Client: What is the target?

Consultant: A sensor histidine kinase from Vallitalea, possibly just one domain of it. The site combines hydrophobic helical surfaces, an exposed strand and many acidic residues.

Client: Here is the target sequence: MKELSMHILDIAQNSIRADANIITIIVKELIKDNIFEFSIKDNGTGIDEEILKDIRNPFTTSRTMRRVGLGIPLLDNTCNICNGRLEIDSSSKQGTYIKASMDYNHIDRPPIGDMVATMATLISSNGDIDIQYKHYYNENSFDITTKELKEVLGDEVPLTNLDVIKWLKEFLKENINELKSDGDKS

And the starting 68-residue minibinder: NEIERAERIFRKANLAYFKAKAKLPPEEVNTDPDFVALRDAYGEAMRRVLRTLKAEIETGERARRLAQ

The predicted pose of the binder on its target:
Amino acid sequence: MKELSMHILDIAQNSIRADANIITIIVKELIKDNIFEFSIKDNGTGIDEEILKDIRNPFTTSRTMRRVGLGIPLLDNTCNICNGRLEIDSSSKQGTYIKASMDYNHIDRPPIGDMVATMATLISSNGDIDIQYKHYYNENSFDITTKELKEVLGDEVPLTNLDVIKWLKEFLKENINELKSDGDKS
Amino acid sequence: NEIERAERIFRKANLAYFKAKAKLPPEEVNTDPDFVALRDAYGEAMRRVLRTLKAEIETGERARRLAQ
């Protein structure tokens, strides 16, 4: 079973291969509404219409497979099984927007997975790309961008430094945990 | 040590920020002066941790250069 964080990683890596220099990742755990949702938006080259028509086909052509991989058909099926849908809005030279939605409590929904590890992998391998992350838990949210981190670190310490990545993992873990903390618990 | 102190300050600011945000209508988050103060404290605490880490990294690099 492929975790949802691995779908997010794969889609973000496609954005990188499409020459994006800004990637926005949003995860929404809207438990009060029984919705789990994520989206990835990039400013890359986009997906041409011929590939886009075939992108959900699990038996697609080798050209489509090389461009976007086999993860999209799996994700589309997962969304549909979980009473949601996969939305894809892309055009040549306009970038790509992908949004996946599903019932949060669906018995067949895959685990969300480790978003801390996913974000650390993306950031440690791609220090020059502005990666923007926002995570909602009902009305609560936090966000962070690699641009903000670079502004503090300056040119002297790269964002890909191993100690910086270790701090980033702890930072993400603490913020995600606080999002899910009940404000009325001591 | 200095990084541990900065991290403790951050965790306190983090808790206060998210607790206050959870109780506030979304339309008030940019105008409630008590919440704006908590948001600013959270942001400054995060930047302090990162500045402290940067300084420790730079100090370690200087030490390695001198040890060669």

How are candidates judged?

Consultant: All structures and binding effects are computed, not measured. Each candidate is compared with the parent sequence, the best design so far, and its substitutions carry forward only if it does better.

Client: What about K19R with I57T? Binder K19 has no steady contact, while I57, in helix 2, rests against target V157, N161 and D163.

Consultant: The pair is predicted to impair binding severely, leaving no reliable pose. Smaller, polar threonine may cover V157 poorly, though the two effects aren't separated.

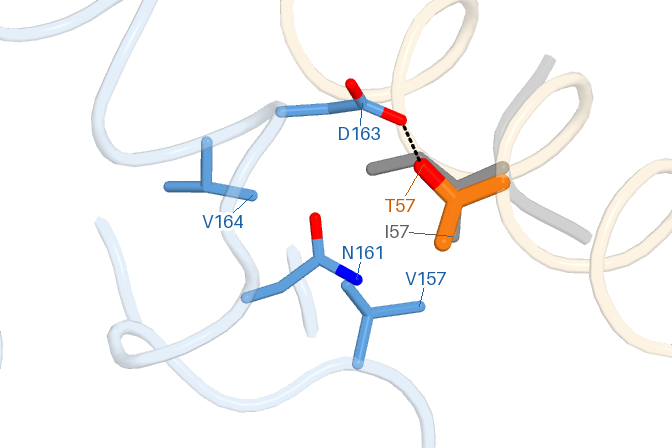
I57T beside target V157, N161, D163 and V164, with the old side chain gray, the new one orange and target residues blue. In every panel, a dashed line is a polar contact in that particular model; the text counts only contacts that most of the models share.

Client: And R47I with L53Y, both in helix 2? R47 touches target V152, and L53 meets target D163, V164 and W167.

Consultant: Predicted binding is greatly impaired, and the binder can't be placed confidently. Tyrosine may be too bulky for leucine's space.

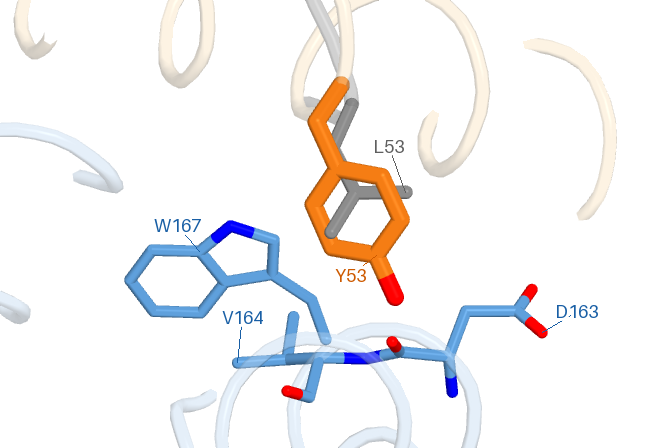
L53Y laid onto the parent's pose, near target D163, V164 and W167.

Client: Suppose K19R comes with K21Y, in helix 1? K19 lacks a steady partner, and K21 hydrogen-bonds to target S141.

Consultant: This is predicted to improve binding and becomes the parent sequence. R19 hydrogen-bonds to target N140 and forms a salt bridge with D182, while Y21 makes no lasting contact. The pose shifts, bringing binder E7 to target W167. Arginine's reach may help here, which points suspicion at I57T for the earlier loss.

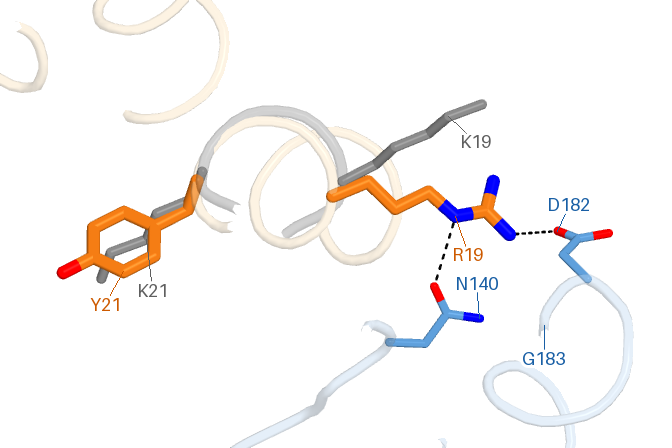
K19R and K21Y in the new pose, with target N140, D182 and G183.

Client: What of N14E with R19K? N14 bonds to the target's S141 backbone and touches F142; R19 holds target N140 and D182.

Consultant: They are predicted to impair binding sharply. In a shifted pose, E14 bonds to target N175 but lies near E174 and E178, and K19 only grazes target D182. Charge repulsion and the lost salt bridge could both contribute.

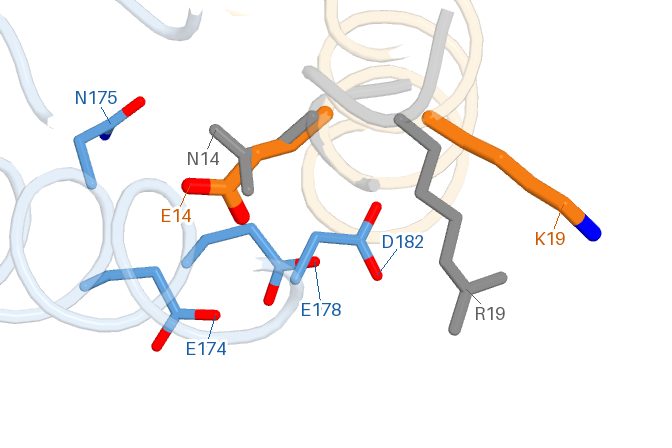
N14E and R19K with target E174, N175, E178 and D182.

Client: How about R11A with R19E? R11, in helix 1, lies along target E174 and N175 and pairs with E178; R19 pairs with target D182.

Consultant: A large impairment of binding is predicted. The pose moves, A11 loses contact, and E19 pairs with target K185 instead. Losing two positive charges probably suits this acidic surface badly.

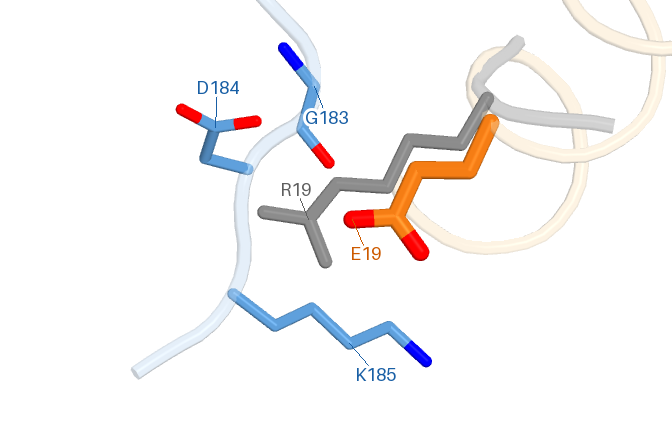
R19E near target G183, D184 and K185.

Client: And E7L with L15Q, in helix 1? E7 bonds to target W167 and touches F171; L15 contacts target N140 and E178.

Consultant: Modelled binding is heavily impaired, with no dependable pose. Leucine can't make glutamate's hydrogen bond, and glutamine may pack less well, but neither explanation is isolated.

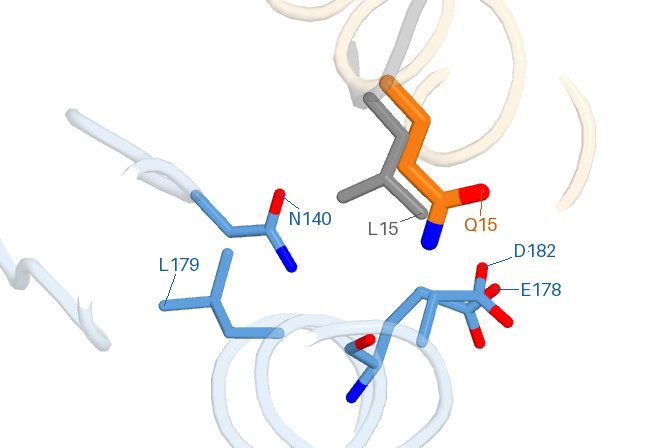
L15Q laid onto the parent's pose, near target N140, E178, L179 and D182.

Client: What happens with R11M and R19N? Those arginines form salt bridges with target E178 and D182.

Consultant: This candidate is predicted to impair binding greatly. M11 merely brushes target E174, and N19 target K185. Neutral side chains apparently can't replace the charge pairs.

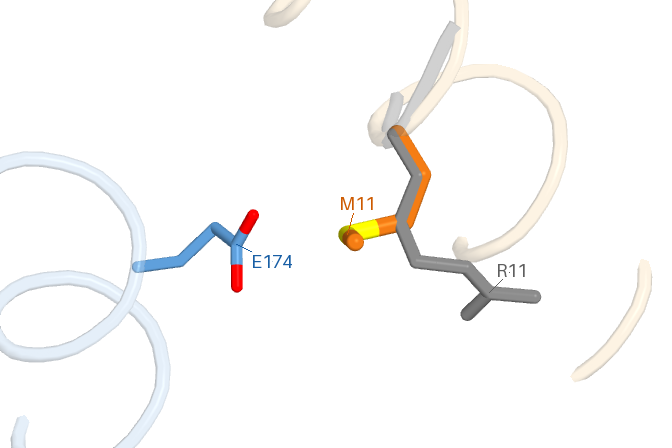
R11M beside target E174.

Client: What about I3L with F18N, in helix 1? I3 skims target W167, and F18 leans on target S141.

Consultant: Predicted binding improves, so both enter the parent sequence. L3 still hardly reaches target W167, whereas N18 touches target N140 and bonds to the S141 backbone. Binder Y42 also bonds to target D143's backbone, although R11 loses its salt bridge. A polar residue plausibly suits the exposed strand, but I3L may contribute.

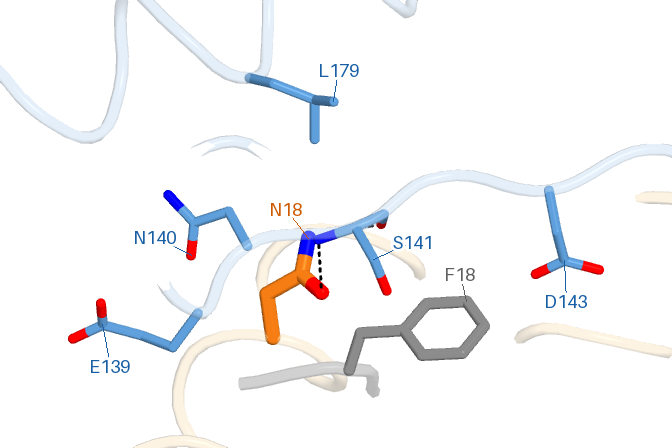
F18N with target E139, N140, S141 and D143.

Client: And R11H with I57L? R11 now contacts target E174 and E178, and I57 target V157 and D163.

Consultant: Together they are predicted to impair binding severely. H11 bonds to target N175, L57 keeps only target D163, and binder R19 loses its salt bridge. Arginine's length and isoleucine's branching may both matter.

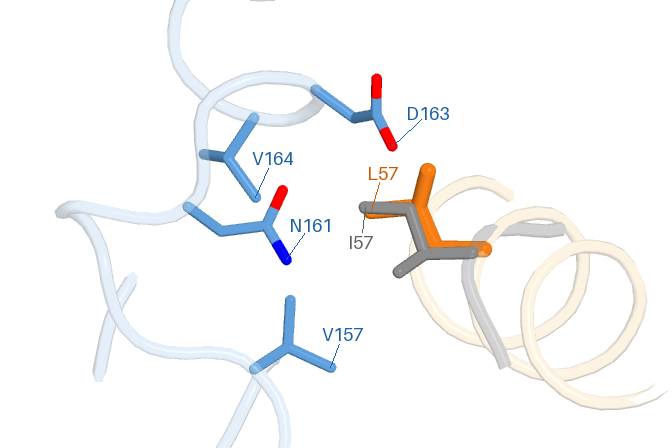
I57L near target V157, N161, D163 and V164.

Client: How do A22K and L53W fare? A22, in helix 1, touches target E139, and L53 sits against target W167.

Consultant: Computed binding is strongly impaired, and no trustworthy pose emerges. Taken with L53Y, this suggests large rings crowd position 53, though neither substitution appears alone.

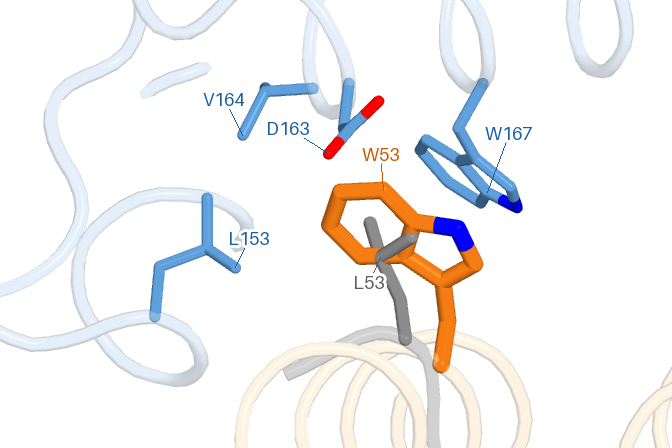
L53W among target L153, D163, V164 and W167.

Client: What of Y21R with M46H? Y21 grazes target E139, while M46, in helix 2, contacts target I144 and F171.

Consultant: That is predicted to impair binding. R21 has no stable partner, and H46 bonds to target E148 instead of covering the hydrophobic pair. The hydrogen bond probably doesn't repay the lost packing.

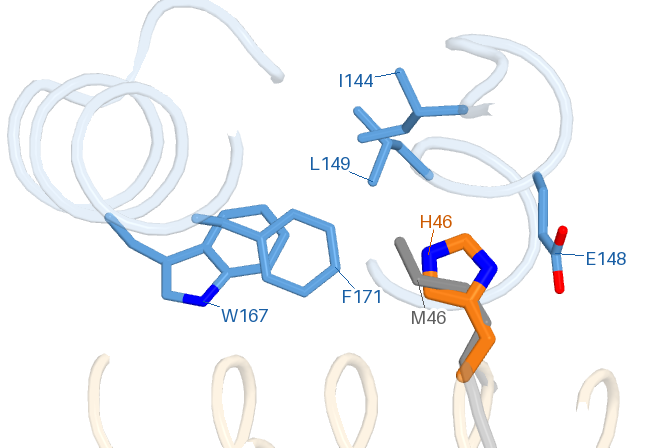
M46H with target I144, E148 and F171.

Client: And E7S with N18W? E7 bonds to target W167, and N18 to the target's S141 backbone.

Consultant: Expect greatly impaired binding. S7 loses contact, while W18 settles against target F142, E178 and L179 and bonds to N175. The pose shifts and binder N14 loses its backbone bond too, so the large ring may pull helix 1 out of register.

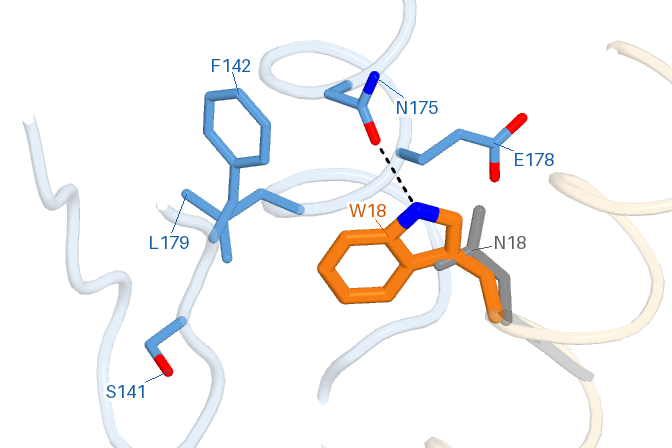
N18W near target F142, N175, E178 and L179.

Client: What about F10S with K54M? F10, in helix 1, meets target F171 and N175. K54, in helix 2, bonds to target L153's backbone and pairs with E156.

Consultant: The predicted impairment of binding is large, and the pose is uncertain. Removing both an aromatic contact and a charged one likely loosens both helices.

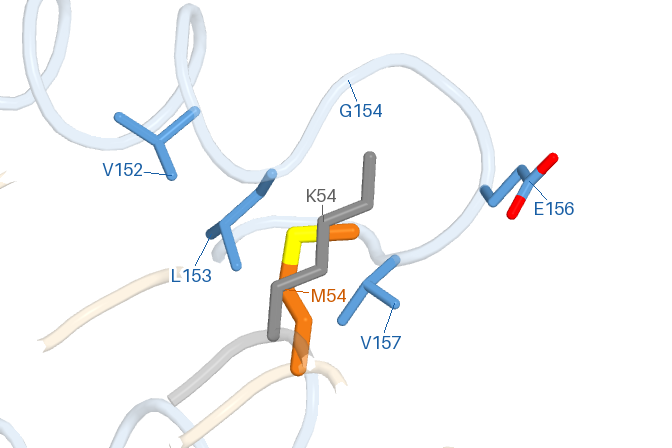
K54M beside target L153, E156 and V157.

Client: And N18H with R62Y? N18 contacts target N140 and S141; R62, in helix 3, has no steady partner.

Consultant: These are predicted to improve binding, and the parent sequence takes both. Y62 lies against target D163 and W167 and bonds to the latter's backbone. H18 touches target S141, and binder R11 regains its salt bridge with target E178. Tyrosine's added surface is a plausible cause, though not separable from N18H.

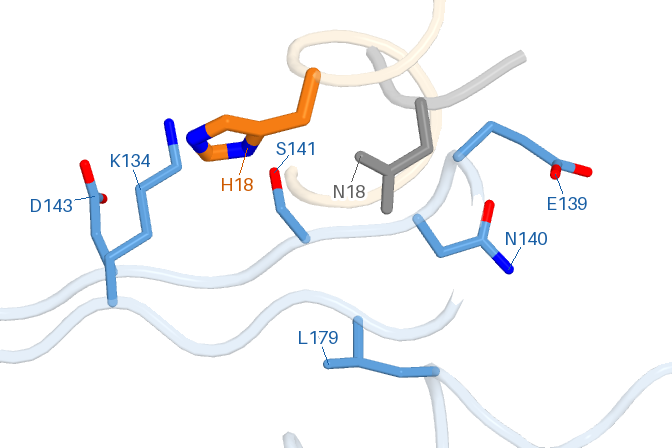
N18H with target E139, N140, S141 and D143.

Client: How about E7A with R19E? E7 hydrogen-bonds to target W167, and R19 to target N140.

Consultant: In the prediction, binding is impaired. Neither new residue keeps a steady contact, so the two missing hydrogen bonds may explain it.

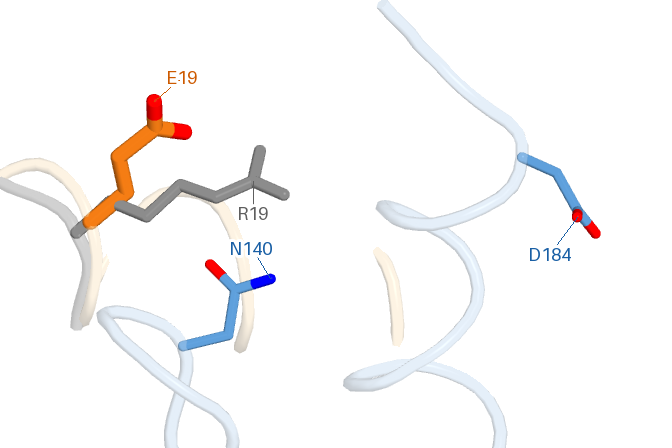
R19E near target N140 and D184.

Client: And R11K with R19G? R11 spans target E174, N175 and E178, while R19 bonds to target N140.

Consultant: This pair is predicted to impair binding. K11 forms a salt bridge with target E174 but lacks arginine's broader packing, and G19 has no steady contact. Charge alone may not suffice, and glycine may also destabilize the helix.

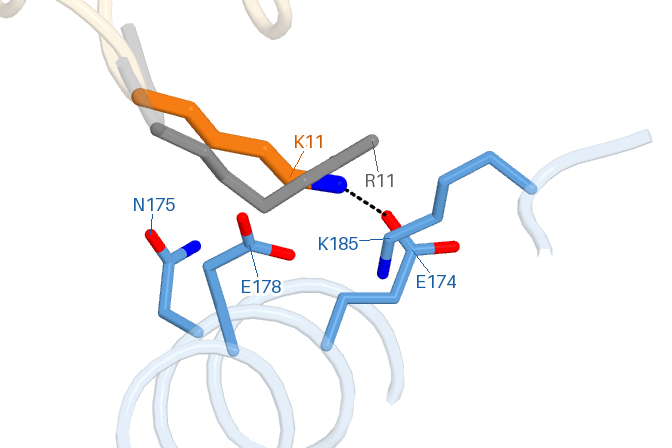
R11K beside target E174, N175 and E178.

Client: Which candidate ranks highest overall?

Consultant: The one carrying I3L, F18H, K19R, K21Y and R62Y relative to the start, which together are predicted to improve binding greatly.

Its sequence is: NELERAERIFRKANLAYHRAYAKLPPEEVNTDPDFVALRDAYGEAMRRVLRTLKAEIETGEYARRLAQ

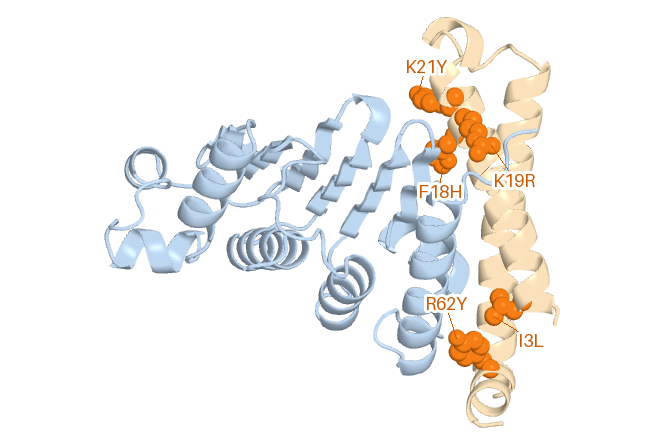
The whole final complex, with the target pale blue, the binder pale orange and side chains that differ from the start as orange spheres.

Client: So what does this target want from a binder?

Consultant: The predictions favor a hydrophobic center: binder F10 and M46 on target F171, binder V49, L50 and L53 around target W167, and binder I57 on target V157. Tyrosine at binder position 62 extends that surface.

Around it, they favor matched polar groups: binder R11 and K54 opposite target E178 and E156, and hydrogen bonds from binder E7, N14, R19 and Y42 to target W167, S141, N140 and D143, respectively. Histidine or asparagine appears to suit position 18.

They argue against large rings at binder position 53, tryptophan at 18, an acid at 14, polar replacements at 10, 46 or 57, and giving up arginine at 11 or 19. Because the substitutions come in pairs, each single-position preference remains an inference.